The target was a TIGR03085 family protein from Bowdeniella.

Target sequence: MSLAQRERHSLIDLLGSVGPDAPTLCEGWTTADLAAHLFVRENRPRALPGMSGGRFRDVAEREMAQAFDELGYEGILARLAGGPPALMQVADAAMNTIEYFVHHEDVRRAGVVDSEEYVRPLSEADRVELARRLGLMAAAVPAPDAFPTYLHATDLPEPLTWKLRGATGPVARRVVGPVGEVTLWLLGRYDHARVSDDLRALP

Starting nanobody (both chains are numbered sequentially): EVQLVESGGGLVQPGGSLRLSCAASGGIFSLYIMGWFRQAPGKEREFVAAIGVGEGVTAYADSVKGRFTISADNSKNTAYLQMNSLKPEDTAVYYCAKIDPLWNVDWGQGTLVTVSS

Here is the predicted structure of the unmutated complex.
């Protein structure tokens, strides 16, 4: 079973346990909104950018509302548990590892006081797989601000560093921590990722 | 900025074949999902086929399984759609799409395929 598949199953179990009205780290989204988002991403291709013209956010919101009307929360979870449809089988190897890992943390960390359990343990194989996916994503992602940005994962068989695209300058941002935390930072969970995030002059 | 250049569309009789090509420039081709979508007059754009370039995993719409084959050539940064046993129902504008790891989608200009006797 792949990391993406295990994260899917764990997230679905958690969503069932906490119910549809719990908070998530996604601003403005409850667990119901998050579940519908995942369903629409996988099952409603007209919500992809450009499929229905230039108003894809409005289309995505409509598709989410329609999914609730048709299936309800439990119906959405049952459909997600059935696995990805054809297009998303392609994405499962490329994109769903990150997608499901990050959203699993979006539910786990919402409303949780900082503790040792906040950062869950990952096996070495899972850390290596996540690092491979992170490296591919980092090659495509611009730095989030004006500083050249370096990601450094510390919990791998060999420590790895990646540079994000686009920014140049004499001062760099260094983001350092376990690979799962660096992934959360890259995907915008700055306040919840347990990383060190420092500016340093480049040599 | 990725630019997508489609080619290979045209007029073909039922039962015939066409091969569509989509050359991508810019970016790192092996990071992408390359896909084909189509839009018939008066209808919404629909999924046809996709390939994860790095992994080689493919997917097809049920209506084209067994007749269409998607492939990618990393050395040429090009995705291909081999369309066999074409039916009048396959008539549409075919769009190449590139999906990156952040779910951004870039679209080609489209190439018309007409299946008519």
């Amino acid at each position: 079973m792949s990391l993406a598949q295990r994260e899917r199953h764990s997230l679905i179990d958690l969503l069932g346990s906490v119910g549809p009205d719990a908070p998530t780290l996604c601003e403005g989204w409850t667990t119901a909104d998050l579940a519908a988002h995942l369903f629409v991403r996988e099952n409603r291709p007209r919500a992809l950018p450009g499929m229905s013209g230039g108003r894809f956010r409005d289309v995505a919101e409509r598709e989410m509302a329609q999914a609730f009307d048709e299936l309800g929360y439990e119906g959405i979870l049952a459909r997600l548990a059935g696995g990805p449809p054809a297009l998303m089988q392609v994405a499962d190897a490329a994109m769903n590892t990150i997608e499901y890992f990050v959203h699993h943390e979006d539910v786990r960390r919402a409303g949780v006081v900082d503790s040792e359990e906040y950062v869950r343990p990952l096996s070495e194989a899972d850390r290596v797989e996540l690092a491979r996916r992170l490296g591919l994503m980092a090659a495509a992602v611009p730095a989030p601000d004006a500083f050249p940005t370096y990601l450094h994962a510390t919990d791998l068989p060999e420590p790895l560093t990646w540079k994000l695209r686009g920014a140049t300058g004499p001062v760099a941002r260094r983001v350092v921590g376990p690979v799962g935390e660096v992934t959360l930072w890259l995907l915008g969970r700055y306040d919840h990722a347990r990383v060190s995030d420092d500016l340093r002059a480049l040599p | 900025e990725v630019q997508l250049v489609e080619s290979g569309g045209g007029l073909v009789q039922p039962g015939g074949s066409l091969r569509l090509s989509c050359a991508a420039s810019g970016g790192i081709f092996s990071l992408y999902i390359m896909g084909w979508f189509r839009q018939a007059p008066g209808k919404e754009r629909e999924f046809v086929a996709a390939i994860g370039v790095g992994e080689g995993v493919t997917a097809y719409a049920d209506s084209v399984k067994g007749r269409f084959t998607i492939s990618a050539d990393n050395s040429k940064n090009t995705a291909y759609l081999q369309m066999n046993s074409l039916k009048p129902e396959d008539t549409a504008v075919y769009y190449c799409a590139k999906i990156d790891p952040l779910w951004n989608v870039d679209w080609g200009q489209g190439t018309l395929v007409t299946v008519s006797s």

None of these binders was made or tested; their structures and binding effects are all predictions.

The first round mutated the binder from G to L at position 52, in CDR2, and from P to L at position 101, in CDR3. The pair was predicted to stabilize the complex. Glycine had only grazed target V90, whereas L52 packed against target A94. Position 101 kept target M137 and exchanged A140 for L136. Binder F47 gained target A86, while binder I33 and V57 lost target M95 and V90, respectively. The leucines plausibly covered this nonpolar surface better, though neither could be credited alone. Both entered the baseline, the best design so far.

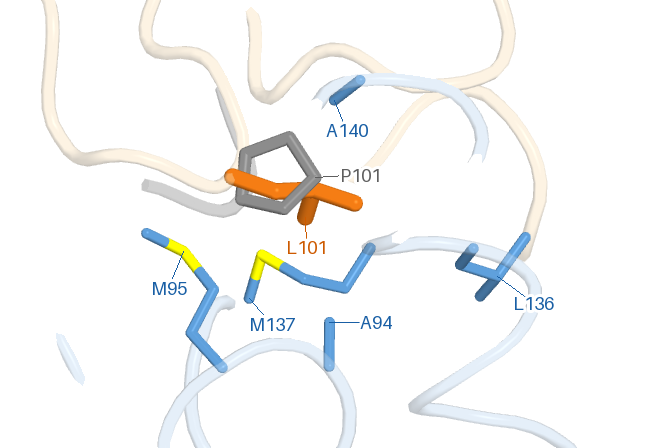
P to L at position 101, with the old side chain gray, the new one orange, and target A94, M95, L136, M137 and A140 blue. Only one of the repeated predictions is pictured each time, with dashes for its possible hydrogen bonds; the description keeps to bonds found in a majority of the models.

The second round combined I to T at position 28, L to V at position 31, T to N at position 58 and L to I at position 101. This variant was predicted to bind more strongly than the baseline. In CDR1, T28 reached target A140 and R165 where isoleucine had made no lasting contact, and V31 settled against target L136, which leucine had only brushed. Binder I101 added target M95, while position 58 stayed at the fringe of target V90. Binder F29, I33 and L52 also gained target A140, M95 and V90, respectively. Smaller side chains may have let CDR1 sit closer, but no mutation was isolated. All four were kept.

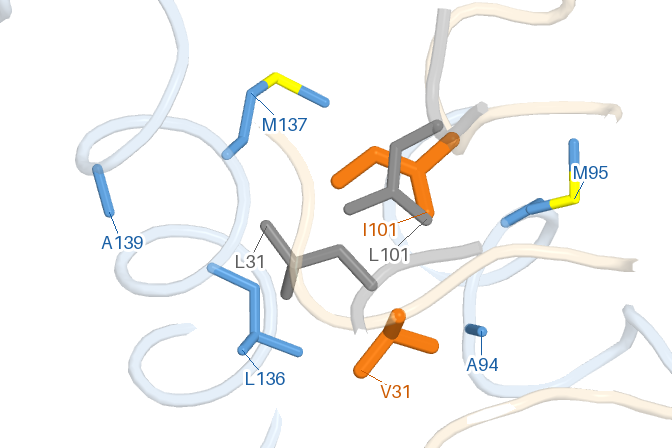
L to I at position 101 and L to V at position 31, with target A94, M95, L136, M137 and A139.

For L to F at position 52 with D to S at position 100, the call was that predicted binding fell sharply. Binder F52 still lay against target V90 and A94, and position 100 still skimmed target M95. The losses were elsewhere: binder T28 and F29 left target A140, and binder E55 lost its salt bridge to target R132. Either the bulkier ring or an altered CDR3 shape could have shifted the binder. The baseline stood.

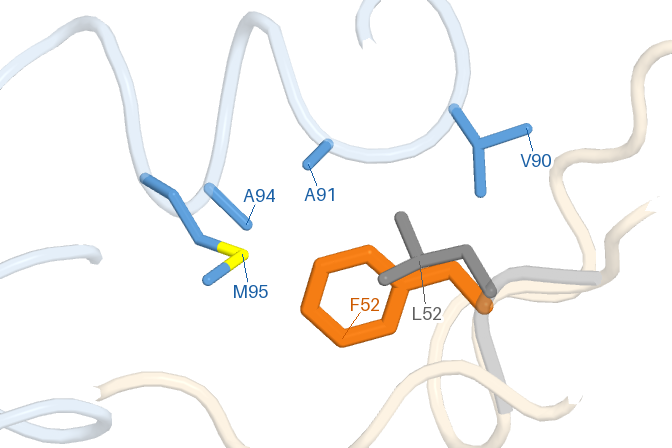
L to F at position 52, with target V90, A91, A94 and M95.

Next came T to D at position 28 and I to D at position 101, which were predicted to destabilize the complex greatly. Binder T28 had rested on target A140 and R165, and binder I101 on target M95, L136 and M137. The variant could not be placed reliably, so its contacts were unknown. Burying a carboxylate among methionines and leucine is costly, making position 101 the likelier culprit. Neither mutation was kept.

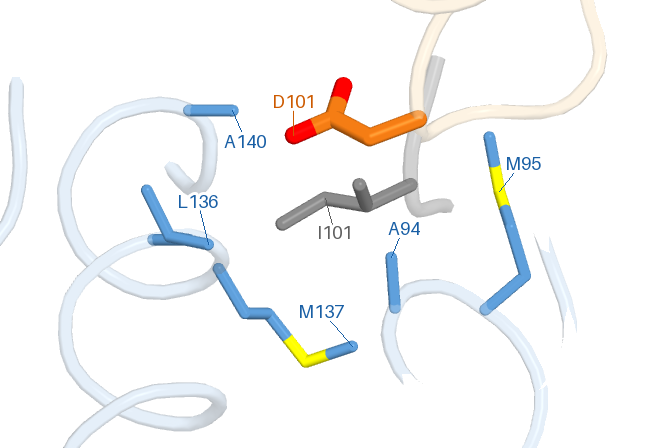
I to D at position 101, with target A94, M95, L136, M137 and A140.

With I to R at position 99, in CDR3, the nanobody was expected to bind far less strongly than the baseline. Isoleucine had made only light contact with target L48 and M95, yet arginine left no dependable model of the complex. A lightly engaged position can evidently still be restrictive, here perhaps because a long, charged side chain suited those nonpolar neighbours poorly. Isoleucine stayed.

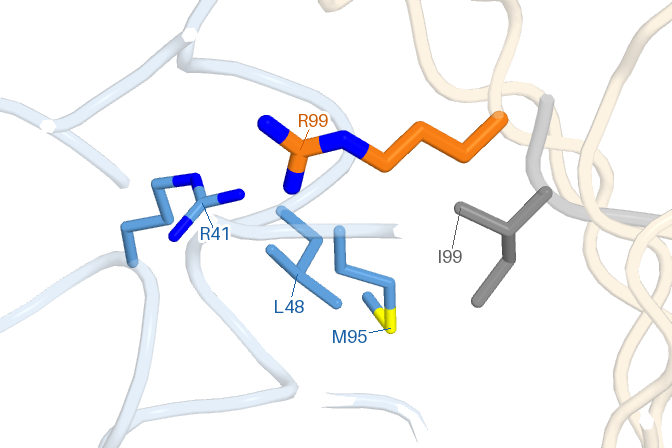
I to R at position 99, with target R41, L48 and M95.

The sixth round made T to S at position 28, F to V at position 29, A to N at position 50 and E to L at position 55. Predicted binding was far down, and the binding orientation became uncertain. The mutations trimmed the CDR1 side chains lying on target A140, put a polar amide near target L87 and V90, and removed the charge that paired with target R132 and R133. Any of these could have contributed, and all were discarded.

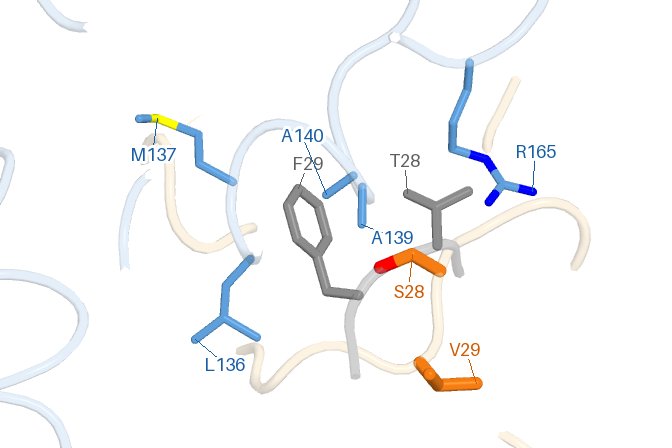
F to V at position 29 and T to S at position 28, with target L136, M137, A139, A140 and R165.

Mutating T to I at position 28 and N to T at position 58 destabilized the modelled complex. Both restored starting residues. Binder I28 met target A140 and R165 as threonine had, but binder F29, F37 and L52 lost target A140, L48 and V90, respectively. A mutation's own contacts can thus survive while packing loosens elsewhere. The baseline was retained.

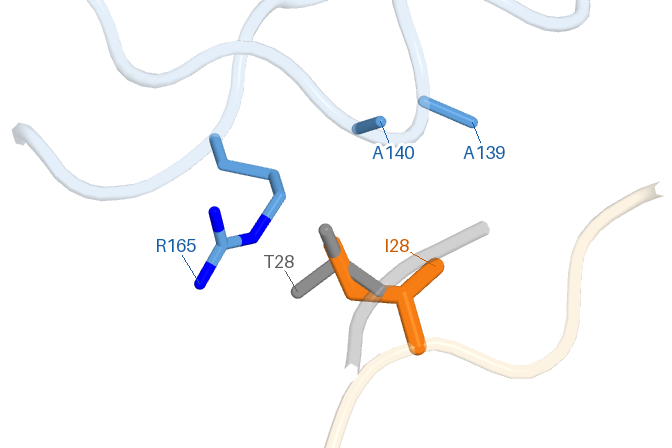
T to I at position 28, with target A139, A140 and R165.

The variant with N to V at position 58 was predicted to bind about as strongly as the baseline. Polar asparagine and nonpolar valine both only grazed target V90, suggesting that this CDR2 side chain contributed little. Asparagine remained.

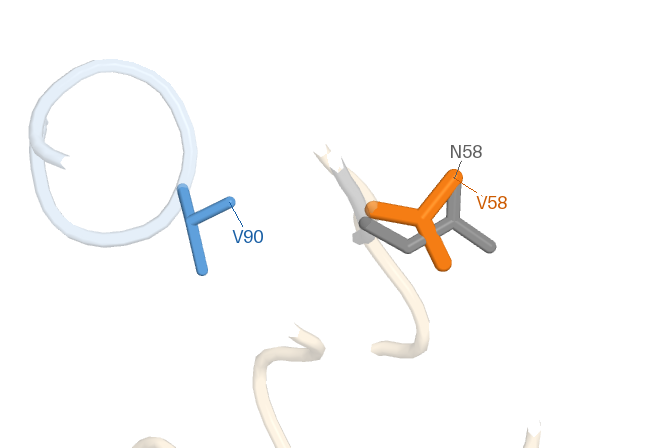
N to V at position 58, with target V90.

For N to Y at position 58, predicted binding was essentially flat. Tyrosine also stayed at the edge of target V90. Binder T28 lost target A140 and R165, and binder I33 lost target M95, so the contacts did not explain the even result. Tolerance at position 58 suggested that the seventh round's decline came from position 28. The mutation was not adopted.

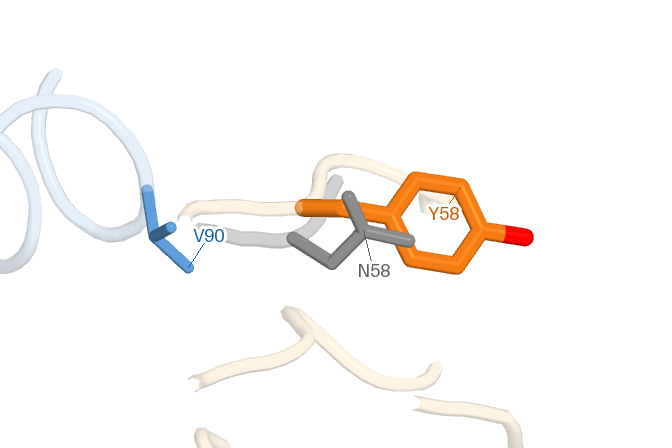
N to Y at position 58, with target V90.

The tenth round paired S to F at position 30 with N to F at position 58, and the computed outcome was a less stable complex. Position 30 traded a glancing contact with target L136 for one with target A139, and binder F58 merely skimmed target V90. Meanwhile, binder T28 lost target A140 and R165. The rings apparently added bulk without finding useful packing, and both were dropped.

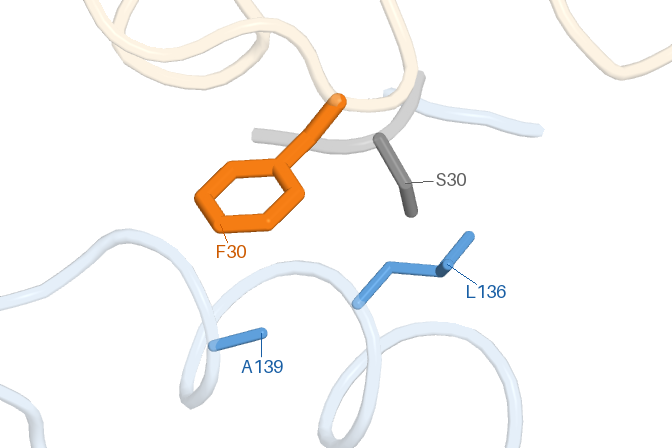
S to F at position 30, with target L136 and A139.

With L to Y at position 52, the variant was predicted to bind far less strongly than the baseline. Leucine had nestled against target V90 and A94, whereas tyrosine gave no trustworthy bound arrangement. Together with the earlier phenylalanine variant, this suggested that the helix surface there accommodated an aromatic ring poorly. Leucine was retained.

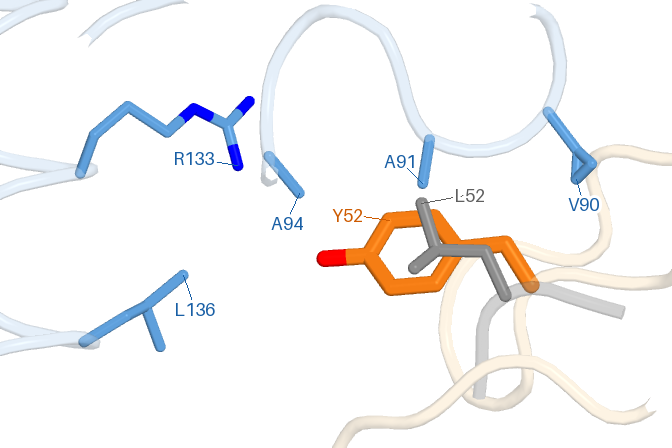
L to Y at position 52, with target V90, A91, A94, R133 and L136.

The call for I to L at position 101 was that predicted binding went up. Isoleucine had contacted target M95, L136 and M137; leucine contacted target A94 and L136. Because these side chains are isomers, the gain probably came from shape, with leucine branching farther from the backbone. The reverse mutation had been part of the favorable second round, a reminder that a winning combination can carry a weaker choice. L101 joined the baseline.

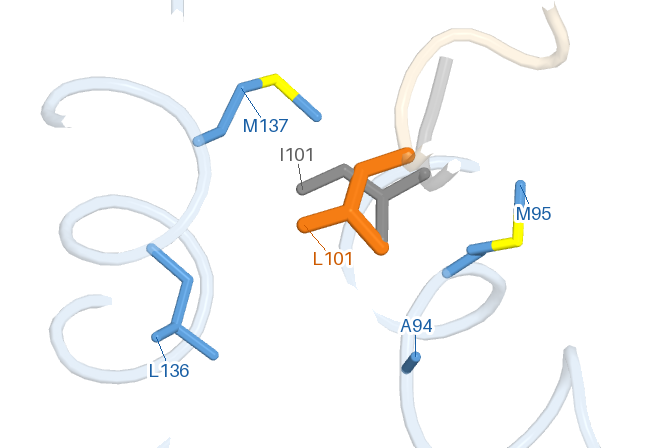
I to L at position 101, with target A94, M95, L136 and M137.

Next, V to G at position 57 and L to T at position 102 were together predicted to stabilize the complex. Packing dwindled to light contact at both sites, against target V90 for position 57 and against target M137 and V141 for position 102. Binder I33 also lost target V90. The contacts therefore did not explain the gain, although relief of loop strain was one possibility. Both mutations were carried forward.

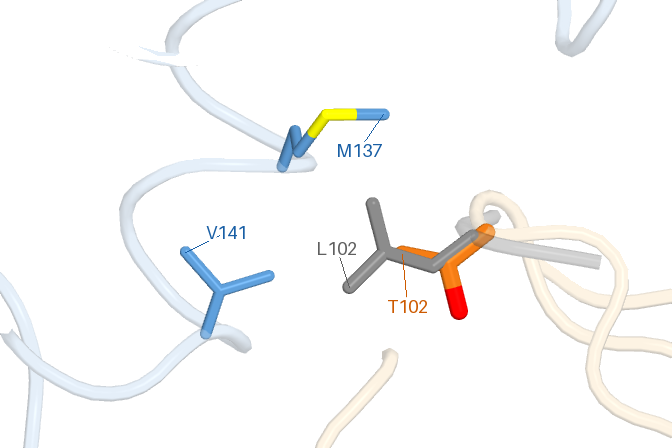
L to T at position 102, with target M137 and V141.

The variant with L to M at position 52 and D to S at position 100 was expected to bind far less strongly than the baseline. The contacts offered no reason: methionine kept leucine's packing against target V90, A91 and A94, and position 100 still only brushed target M95. Serine at 100 had now appeared in two steep declines, hinting that aspartate supported the CDR3 conformation, but position 52 had changed both times. Neither mutation was kept.

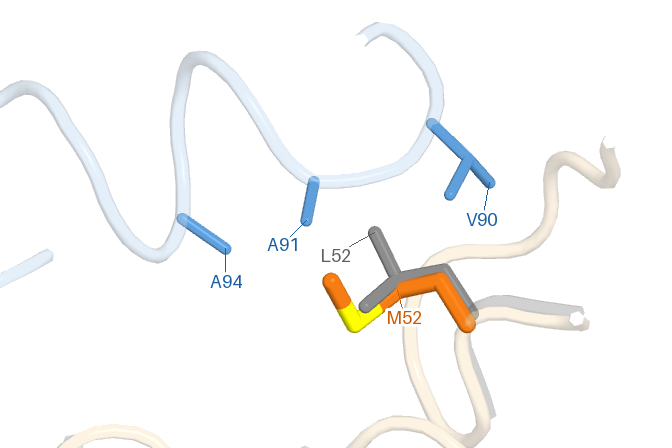
L to M at position 52, with target V90, A91 and A94.

For V to D at position 31, predicted binding was steeply down. Valine had packed against target L136, and the aspartate variant had no reliable placement on the target. A charged group would probably have had to shed water there, with no polar partner in the leucine side chain. The baseline stood.

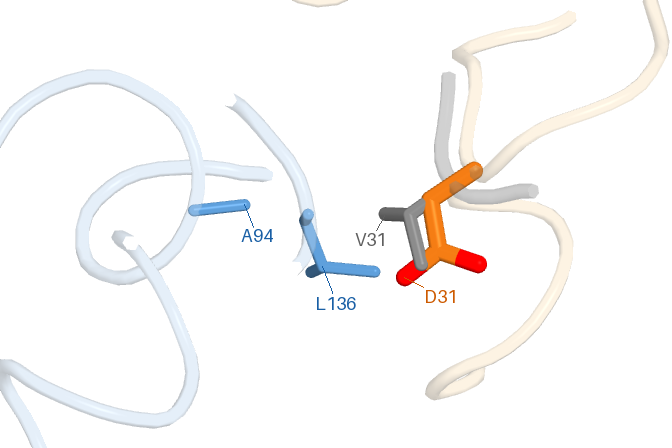
V to D at position 31, with target A94 and L136.

The mutation V to M at position 31 destabilized the modelled complex, though less than aspartate had. Methionine lay against target L136 just as valine did, so the contacts did not distinguish them. Nonpolar character alone seemed insufficient, and compact valine may have fitted more easily than a long, flexible chain. Valine stayed.

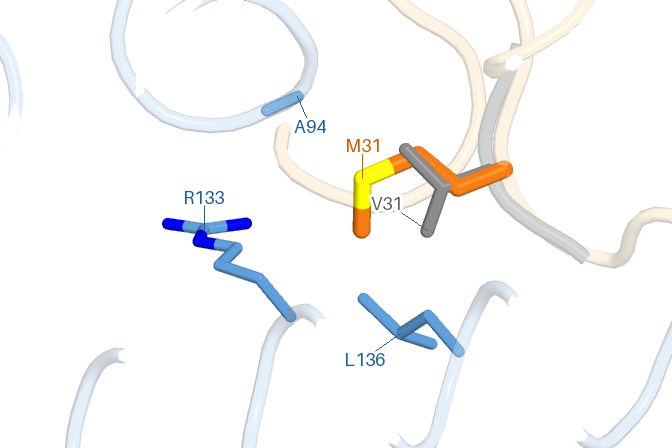
V to M at position 31, with target A94, R133 and L136.

With F to Y at position 29 and V to S at position 105, the nanobody was predicted to bind less strongly than the baseline. Binder Y29 kept target A140 but lost V141. In CDR3, S105 only grazed target L48 and P49, the loop residues that valine had packed against. Each mutation brought a hydroxyl to a nonpolar contact, so either could have been responsible. Both were discarded.

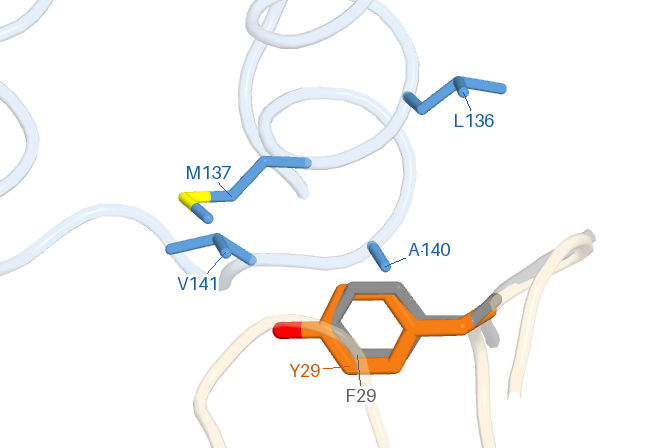
F to Y at position 29, with target L136, M137, A140 and V141.

The best design overall came from the thirteenth round and was predicted to bind far better than the start, with a confidently modelled interface. Its new residues were T28, V31, L52, G57, N58, L101 and T102.

Final sequence: EVQLVESGGGLVQPGGSLRLSCAASGGTFSVYIMGWFRQAPGKEREFVAAILVGEGGNAYADSVKGRFTISADNSKNTAYLQMNSLKPEDTAVYYCAKIDLTWNVDWGQGTLVTVSS

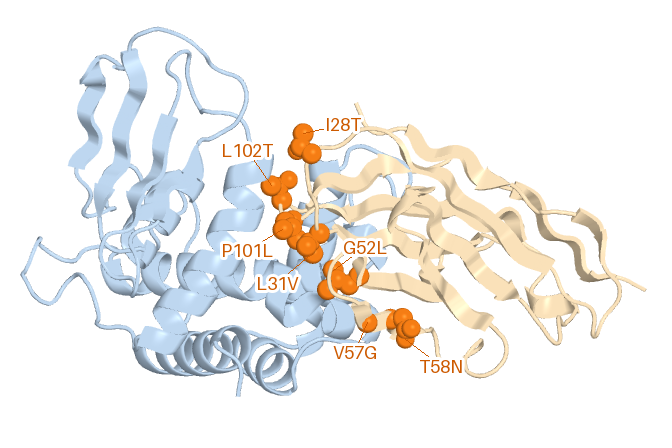
The whole final complex, with the target pale blue, the binder pale orange, and side chains that differ from the start as orange spheres.

Against this target, the predictions favored well-fitted aliphatic side chains on the nonpolar helix surfaces: binder L52 on target V90, A91 and A94, binder L101 on target A94, binder V31 on target L136, and binder I99 on target M95. In CDR1, they favored T28, which in the final model hydrogen-bonded to the backbone of target A140, and F29, which covered target A140 and V141. Binder G57 and T102 were favored as a pair, while position 58 tolerated varied side chains.

Unmutated residues supplied much of the remaining interface, so their alternatives were unexplored. Binder W103 packed against target R41, M88 and M95, and binder I33 against target A91 and M95. Binder F37, R45 and W107 lined the target loop from L48 to M51, with W107 hydrogen-bonding to the backbone of target P49. Binder F47 and A59 met target L87 and A86, and binder E44 formed a salt bridge with target R46.

The predictions also favored keeping binder E55 opposite target R132 and R133, along with binder D100 and a nonpolar V105, although these were changed only in combinations. They argued against aspartate or methionine at 31, an aromatic ring at 52, arginine at 99 and, probably, a negative charge at 101.